Designing a minibinder against a tungstate transport ATP-binding protein

The target is the tungstate transport system ATP-binding protein of Anaerosolibacter carboniphilus.

Target sequence: MESIFKINNLMKQFKGKTVLSIDELNIQRGAVTAIIGPSGAGKSTLLSILNGLTTPDGGKILFEDQDISGGIKHGDYNRRSMAMVFQNAVMFQGTVFENIAYGLKLRGMPEHEVKVRVNEVLELIGLKEIAYQKAETISGGEAQRIALARAMVFKPKVLFLDEPTANLDPANVTQIEKLIVHAKEHYGTTVILVTHNMFQAKRLANYTVFMMNGSIVEYGSNEEVFANPSNEKTKLFISGEMIY

Starting binder: MEEKIKLSKEIKKVQKEVEKLIKDEEAKEQVKNFFNIILAMVETAKELKKVLKFLERMKKQLEK

The two are predicted to dock like this:
Amino acid sequence: MESIFKINNLMKQFKGKTVLSIDELNIQRGAVTAIIGPSGAGKSTLLSILNGLTTPDGGKILFEDQDISGGIKHGDYNRRSMAMVFQNAVMFQGTVFENIAYGLKLRGMPEHEVKVRVNEVLELIGLKEIAYQKAETISGGEAQRIALARAMVFKPKVLFLDEPTANLDPANVTQIEKLIVHAKEHYGTTVILVTHNMFQAKRLANYTVFMMNGSIVEYGSNEEVFANPSNEKTKLFISGEMIY
Amino acid sequence: MEEKIKLSKEIKKVQKEVEKLIKDEEAKEQVKNFFNIILAMVETAKELKKVLKFLERMKKQLEK
């Protein structure tokens, strides 16, 4: 069995309105799974629930065969296993180095080990030269690479990426995509990628989930979803022919 | 043991205050997620004091 998440009958309501209704979804360990769909499909809500930031109103979520449906509490090993990167990177006061290092330092990791870990990810993201510049002065694309490095320095089992390249120019998109591939290939990280960029999903993902109106319309390997979709709504969305 | 409980309560209080100062909902969620991860990794009163100090510094900066 290769699923890291097993989701059944998941339901979430906000102010009485159902925003998620998912009968079944299994997310494969060590793969990149893309979640695509129109605005309002429930993609970010699903990420927040899987990441343990939001509790579902019904259903069951297993993470590595452990029930996390009630959420993930402080001190829980499962919390340590997950990291999330948001669309717009928030930089904390301090240098680039400090922004990547904060989590390691706050948990009391020895300073020499912190330096080794942070320098490794700085090399990976190509920003070692600016390690000691103030993070407030860094471009949006650099900030996003730093945020990804900050998440990766913990070596999580699962990396949630919520529109990680939506505001970036092509050169920075390429850099972020290489880092995603690196996490999957070299760390064995399970990546869950929410994106409106269908070319990005096609390039990066092993599996794609197409969502509409809080529900899964289609899920499968990238070949199945992009080349031979079984659902007409999927075909229309991918072709760009879905009319608003 | 009682010190860790008091620190955890104060951290939660300051974390909520920081979140209220952040107007952008996505930024608020990002900060919340960051501290949830950190708090899952720390266990000692010494570590909790570091987290509280960092939160207080962040709060002060946001109040500017």
């Amino acid at each position: 069995m290769e699923s890291i998440f097993k989701i059944n009958n998941l339901m979430k309501q906000f102010k009485g309105k159902t925003v998620l209704s998912i009968d079944e979804l299994n997310i494969q360990r060590g793969a990149v799974t893309a979640i695509i769909g129109p605005s309002g499909a429930g993609k970010s809500t699903l990420l927040s629930i899987l990441n343990g930031l939001t509790t579902p109103d019904g259903g069951k979520i297993l993470f590595e065969d452990q029930d996390i449906s009630g959420g993930i509490k402080h001190g829980d090993y499962n919390r340590r296993s997950m990291a999330m990167v948001f669309q717009n990177a928030v930089m904390f006061q301090g240098t680039v180095f400090e922004n990547i290092a904060y989590g390691l330092k706050l948990r009391g990791m020895p300073e020499h080990e912190v330096k080794v870990r942070v320098n490794e990810v700085l090399e990976l993201i190509g920003l070692k030269e600016i390690a000691y510049q103030k993070a407030e002065t860094i471009s949006g694309g650099e900030a996003q690479r730093i945020a990804l490095a900050r998440a990766m320095v913990f070596k999580p089992k699962v990396l949630f990426l919520d529109e990680p390249t939506a505001n970036l120019d092509p050169a920075n998109v390429t850099q972020i995509e290489k880092l995603i591939v690196h996490a999957k290939e070299h760390y064995g990280t399970t990546v869950i990628l929410v994106t409106h960029n269908m070319f990005q999903a096609k390039r990066l993902a092993n599996y794609t989930v197409f969502m509409m109106n809080g529900s899964i319309v289609e899920y499968g390997s990238n070949e199945e979803v992009f080349a031979n979709p079984s659902n007409e709504k999927t075909k229309l969305f991918i072709s760009g022919e879905m009319i608003y | 043991m009682e010190e860790k409980i008091k620190l955890s309560k104060e951290i939660k209080k300051v974390q909520k205050e920081v979140e209220k100062l952040i107007k952008d909902e996505e930024a608020k969620e990002q900060v919340k997620n960051f501290f949830n991860i950190i708090l899952a990794m720390v266990e000692t009163a010494k570590e909790l004091k570091k987290v509280l100090k960092f939160l207080e510094r962040m709060k002060k900066q946001l109040e500017k």

All structures and binding effects here are computed, not measured, and may be mistaken.

1. Does A27N+F34W weaken binding? Yes, it is predicted to. In the binder's second helix, Ala27 grazes the target's Val90, and Phe34 rests on the target's Phe92. Both replacements add bulk, but the variant has no reliable modelled pose to show whether crowding is responsible. The starting design remains the baseline.

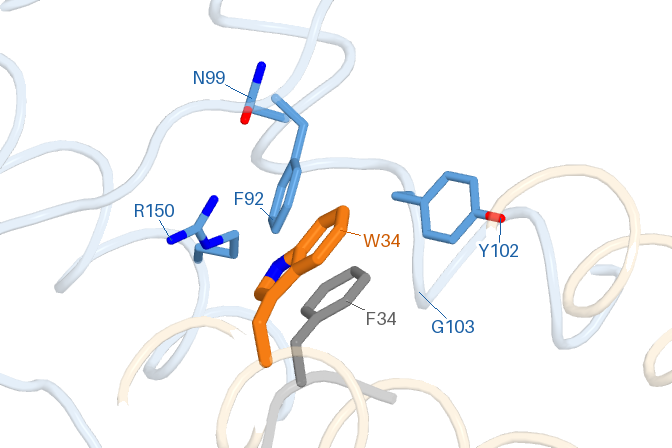
F34W near the target's Phe92, Tyr102 and Arg150, with the old side chain gray, the new one orange and target residues blue. Only one of the repeated predictions is pictured each time, with dashes for its possible hydrogen bonds; the text goes by what most predictions agree on, which may be fewer bonds.

2. Should N33L+L39Q go into the affinity-maturation round? No; it is predicted to undermine binding. The binder's Asn33 hydrogen-bonds to the target's Asn51 and lies against Leu53 and Phe86, while binder Leu39 touches target His74. A leucine at 33 cannot make that bond, and glutamine makes 39 more polar. Either could matter, but the variant's placement is uncertain.

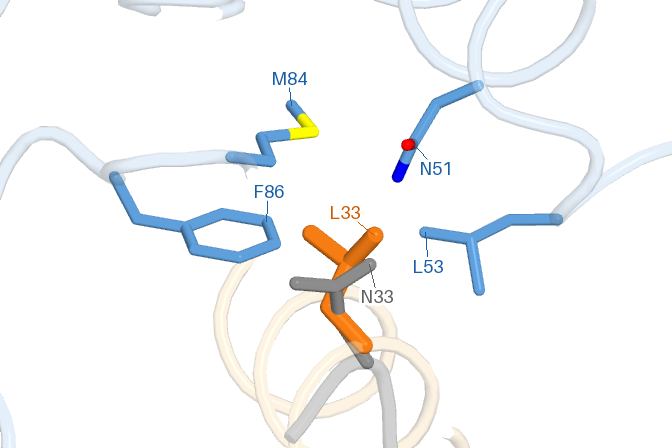
N33L, laid onto the earlier design's pose, beside the target's Asn51, Leu53 and Phe86.

3. Does F34E+K50T reduce the binder's affinity for the target? Yes, predicted affinity falls. The binder's Lys50, in its third helix, only brushes the target's Lys105 and Leu106. Trading the Phe34 ring for a carboxylate beside target Phe92 seems the likelier cost, though the two replacements are not separated and no dependable pose emerges.

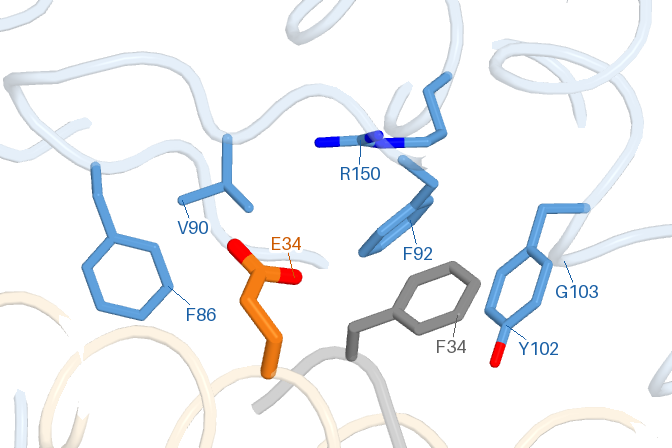
F34E among the target's Val90, Phe92, Tyr102 and Arg150.

4. Quick sanity check on A27N+N33S+M41Y: gain, loss, or wash? A predicted gain, and all three enter the baseline. The binder's Asn27 sits more fully on target Val90 than alanine did. Ser33 keeps target Phe86 but gives up Asn51 and Leu53. Tyr41 takes over methionine's contacts with target Arg80, Arg107 and Phe154, where an aromatic ring may suit the flat, charged arginine tips. Elsewhere, binder Phe34 reaches target Arg150, and binder Glu26 loses a hydrogen bond to Asn88. No single replacement can take the credit.

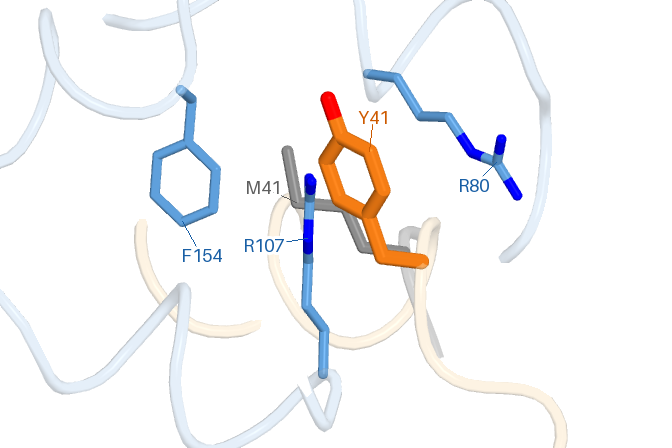
M41Y beside the target's Arg80, Arg107 and Phe154.

5. Does E47I+R57L weaken binding? Yes, severely, by prediction. Both sit in the binder's third helix, where Glu47 lies against target Arg107 and Arg57 has no lasting contact. Removing an acid beside an arginine could be costly, as could making the binder's surface greasier, but there is no trustworthy pose to inspect.

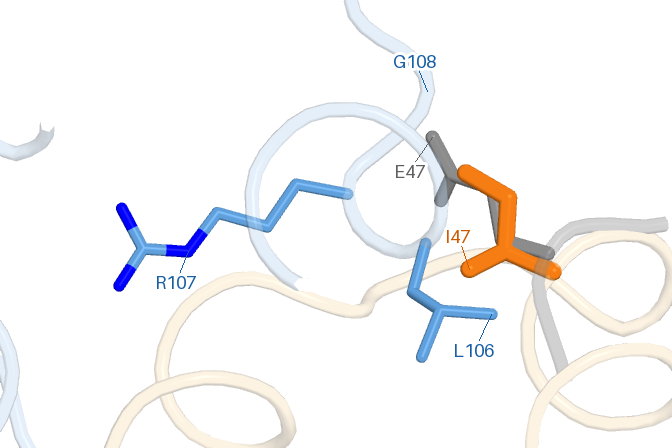
E47I near the target's Leu106, Arg107 and Gly108.

6. Should V31M+R57L go into the maturation round? No; predicted binding is far poorer. The binder's Val31 skims target Val90 and Phe92, and a longer methionine may not fit there. The complex cannot be modelled with confidence. R57L features in this loss and the previous one, which makes it a suspect, although Arg57's contacts offer no explanation.

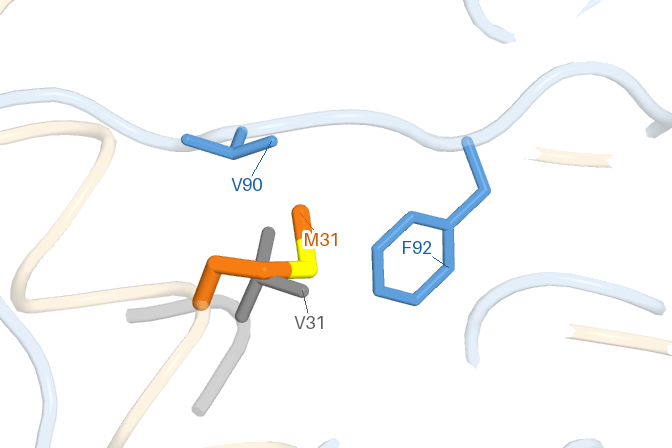
V31M beside the target's Val90 and Phe92.

7. Does E26Q reduce affinity? No, predicted affinity rises, and Gln26 joins the baseline. The binder's Glu26 lies against target Phe86 and Gln87 and hydrogen-bonds to the backbone of Gln87 and Asn88, whereas glutamine only grazes these loop residues. The contacts therefore do not explain the gain. Perhaps a neutral amide costs less than a charge to pull partly out of water.

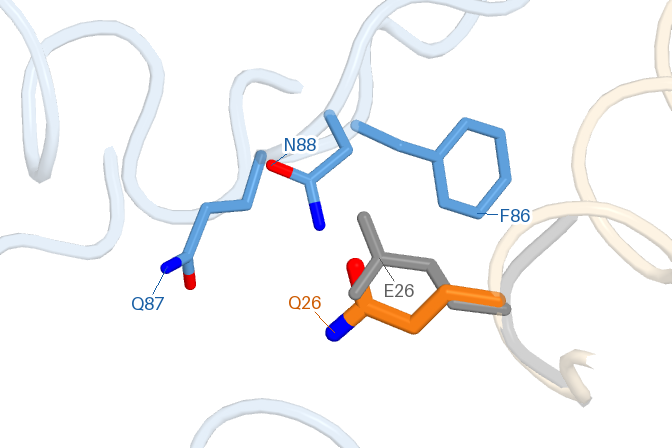
E26Q next to the target's Phe86, Gln87 and Asn88.

8. Is Q30E+V51T a gain, a loss, or a wash? A large predicted loss. The binder's Gln30 nestles against target Phe86, Ala89 and Val90, hydrogen-bonding to Arg150 and to the backbone of Asn88 and Val90. Glutamate lacks the amide's hydrogen-bond donor. Binder Val51 lightly touches target Leu106, and threonine brings a hydroxyl to that greasy spot. With no firm pose, the blame stays undivided.

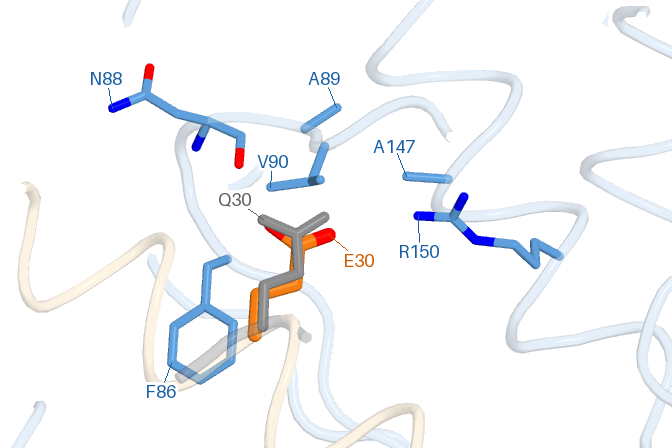
Q30E among the target's Phe86, Asn88, Val90 and Arg150.

9. Does Q30E+I37V weaken binding? Yes, the predicted drop is steep. The binder's Ile37 lies on Ala83, in a target strand, and on Phe154, in a target helix. Valine is a carbon shorter and may fill that space less well. The pose is again unresolved, and with a second replacement present, Q30E's own effect remains unclear.

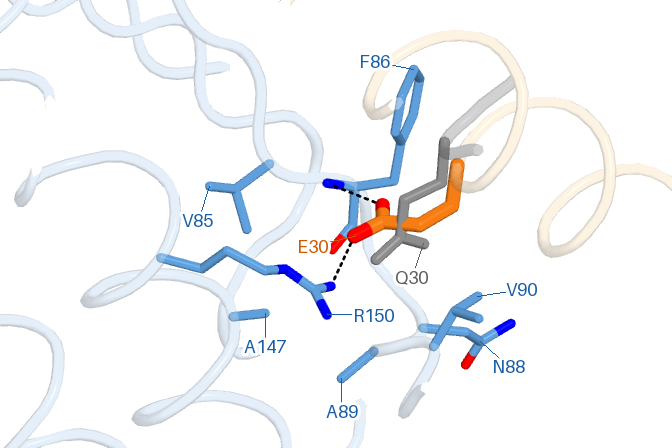
Q30E near the target's Val85, Phe86, Asn88 and Arg150.

10. Should A40V+K50F+F54I go into the maturation round? No; it is expected to damage binding badly. The binder's Ala40 sits against target Arg79 and Arg80, with its backbone hydrogen-bonded to Arg80, and branched valine may fit poorly. Binder Phe54 covers target Tyr102 and Leu106, so isoleucine removes a ring there, while K50F adds one at the interface's edge. No convincing pose helps tell these effects apart.

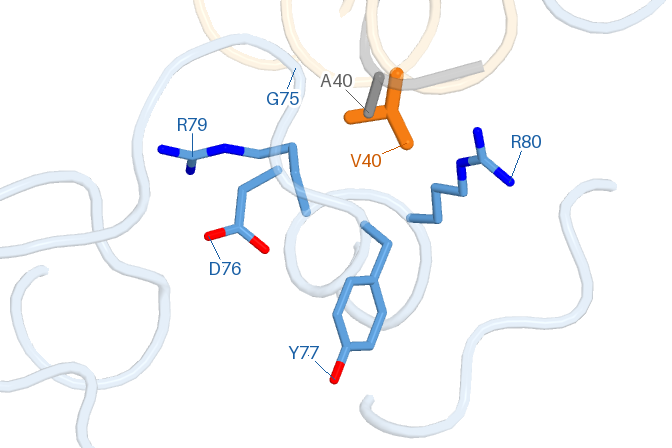
A40V, laid onto the earlier design's pose, near the target's Asp76, Arg79 and Arg80.

11. Does F34W alone reduce affinity? Yes, predicted affinity falls sharply. The binder's Phe34 now occupies a pocket formed by target Phe92, Tyr102, Gly103 and Arg150. With tryptophan, no credible pose is found, suggesting that the larger ring is hard to accommodate in this baseline.

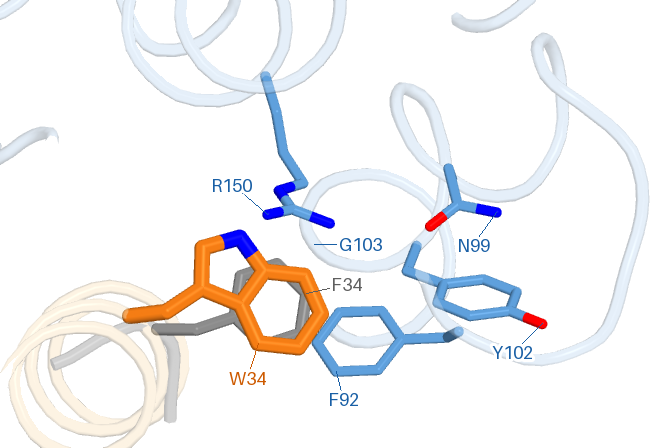
F34W among the target's Phe92, Tyr102, Gly103 and Arg150.

12. Quick check on I38V+A40G: gain, loss, or wash? A predicted gain, so both pass into the baseline. The binder's Val38 keeps isoleucine's contact with target Leu106 but not with Gly103. Gly40 only skims target Gly75, Asp76, Arg79 and Arg80, losing the backbone hydrogen bond, and binder Glu43 loses its salt bridge to Arg80. Meanwhile binder Phe34 reaches target Leu106, and binder Leu39 meets target His74. The smaller side chains may let the helix settle differently.

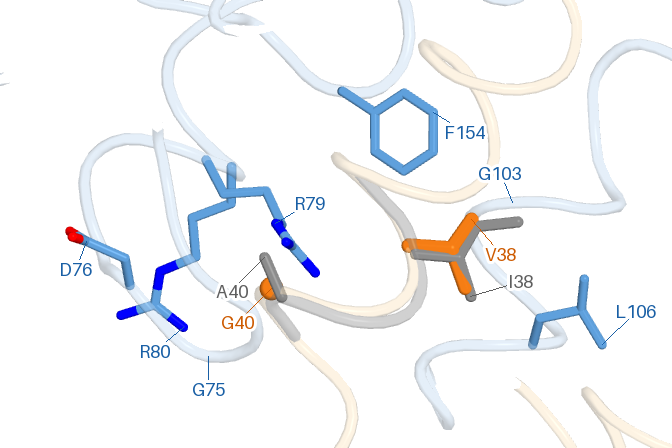
I38V and A40G near the target's Arg79, Arg80, Gly103 and Leu106.

13. Does F34W+M58F weaken binding? No, it is predicted to strengthen it, and the pair enters the baseline. The binder's Trp34 keeps all of phenylalanine's partners and adds target Phe154. Phe58 touches target Val90 as well as Phe92, which methionine already reached. Binder Val31 also settles on Val90, and binder Gln61 meets target Phe92 and hydrogen-bonds to the backbone of Met91. Why does tryptophan fare differently here? Val38, a helical turn away, may have freed room, or Phe58 or Gly40 may help; the trials do not distinguish these.

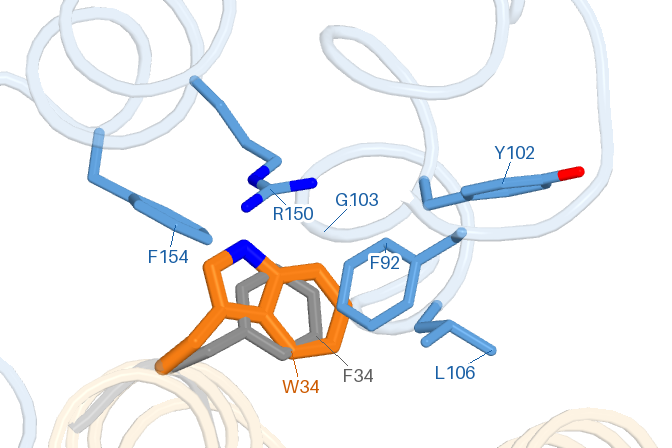
F34W surrounded by the target's Phe92, Tyr102, Leu106, Arg150 and Phe154.

14. Should L39E+G40E+F58L go into the maturation round? No; predicted binding suffers greatly. The binder's Glu39 loses leucine's faint touch on target Arg79, and Leu58 keeps target Phe92 but lets go of Val90. Glu40 gains contacts, lying against target Asn78, Arg79 and Arg80 and hydrogen-bonding to the backbone of Arg80 and Ser81, while binder Tyr41 shifts from Arg80 to Arg79. The new polar contacts apparently fail to repay the disturbed packing.

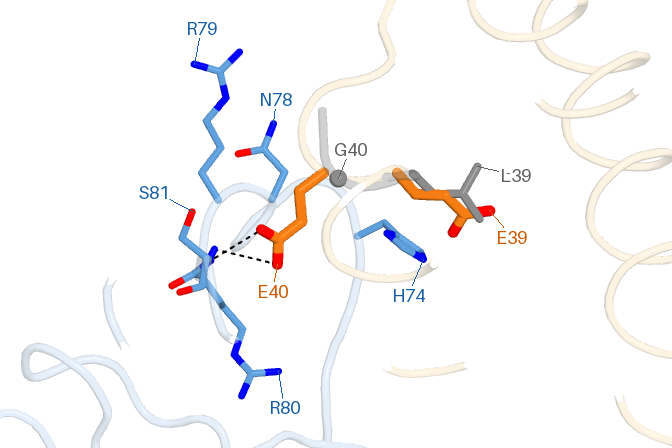
L39E and G40E near the target's His74, Asn78, Arg79, Arg80 and Ser81.

15. Does Q30E alone reduce affinity? No, predicted affinity is about steady, and the baseline keeps Gln30. The binder's Glu30 gives up the hydrogen bonds to the backbone of target Asn88 and Val90. In exchange it touches Val85, bonds to the Phe86 backbone and forms a salt bridge with Arg150, apparently an even trade. The earlier losses with Q30E may thus reflect the accompanying replacements or the older baseline.

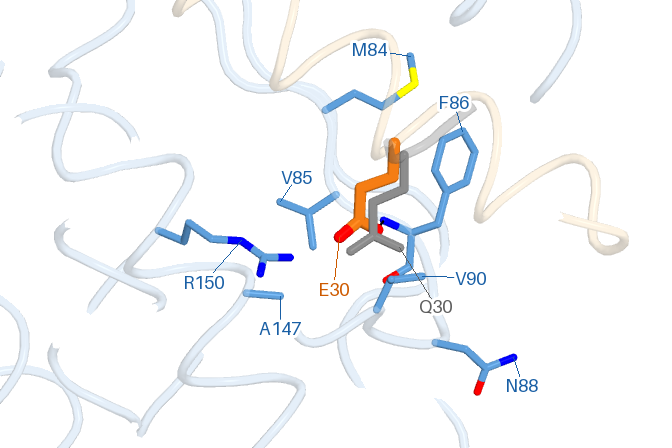
Q30E beside the target's Val85, Phe86, Val90 and Arg150.

16. Is E29L+I37V a gain, a loss, or a wash? A heavy predicted loss. The binder's Leu29 still touches target Leu53 and Phe86, and Val37 still touches target Ala83 and Phe154. Binder Lys32 and Gly40 even gain hydrogen bonds. However, binder Trp34 loses target Gly103 and Leu106, and binder Phe54 also loses Leu106, hinting that the hydrophobic centre has loosened. I37V appears in both this trial and trial 9, though never alone.

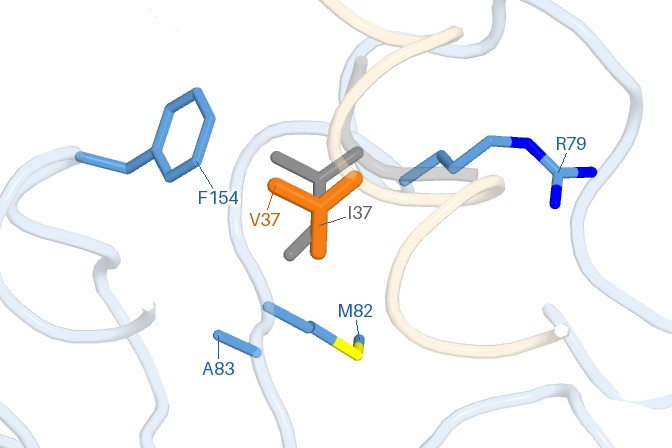
I37V near the target's Met82, Ala83 and Phe154.

17. Does Y41E+F54K weaken binding? Yes, drastically, according to the prediction. The binder's Tyr41 lies against target Arg80 and Arg107, and its Phe54 against target Phe92, Tyr102 and Leu106. Glutamate might seem a match for the arginines, but both rings are lost, and lysine brings a charge to a hydrophobic patch. No believable pose remains to show which matters more.

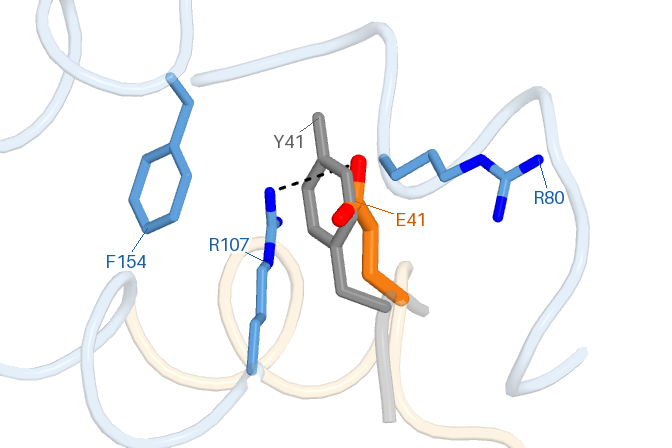
Y41E beside the target's Arg80, Arg107 and Phe154.

The best design is the baseline from trial 13, carrying E26Q+A27N+N33S+F34W+I38V+A40G+M41Y+M58F. It is predicted to bind far better than the start, with a confidently modelled interface.

Final binder: MEEKIKLSKEIKKVQKEVEKLIKDEQNKEQVKSWFNIVLGYVETAKELKKVLKFLERFKKQLEK

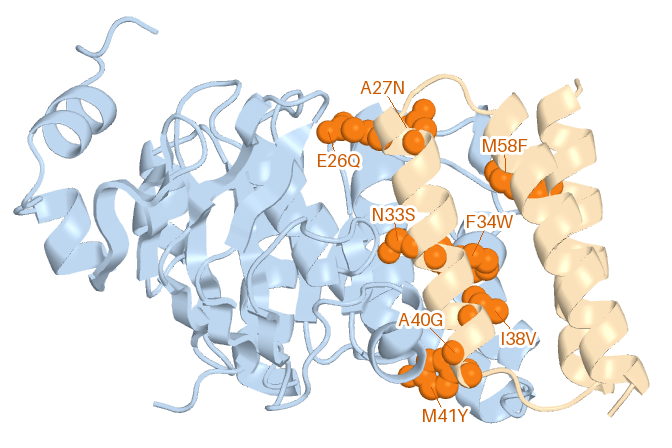
The final complex, with the target pale blue, the binder pale orange and side chains that differ from the start as orange spheres.

What does this target want from a binder? The predictions favor aromatic side chains over its Val90, Phe92, Tyr102, Leu106 and Phe154, supplied by the binder's Trp34, Phe54 and Phe58. Tryptophan at 34 is favored only in company with Val38, Gly40 and Phe58. Beside these, the favored binder keeps Ile37 on target Ala83 and Phe154, and lays Tyr41 against target Arg80 and Arg107.

Along the target loop from Phe86 to Val90, the predictions favor neutral amides at binder positions 26 and 27, and glutamine or glutamate at 30. In the final model, binder Ser33 hydrogen-bonds to target Asn51, and binder Gln61 to the backbone of target Met91 and Gln93.

The predictions disfavor variants that put charges in place of the rings at binder positions 34, 41 or 54, enlarge position 40, shorten Ile37 or turn Arg57 into leucine. Each of these was tried only alongside other replacements, so treat them as cautions.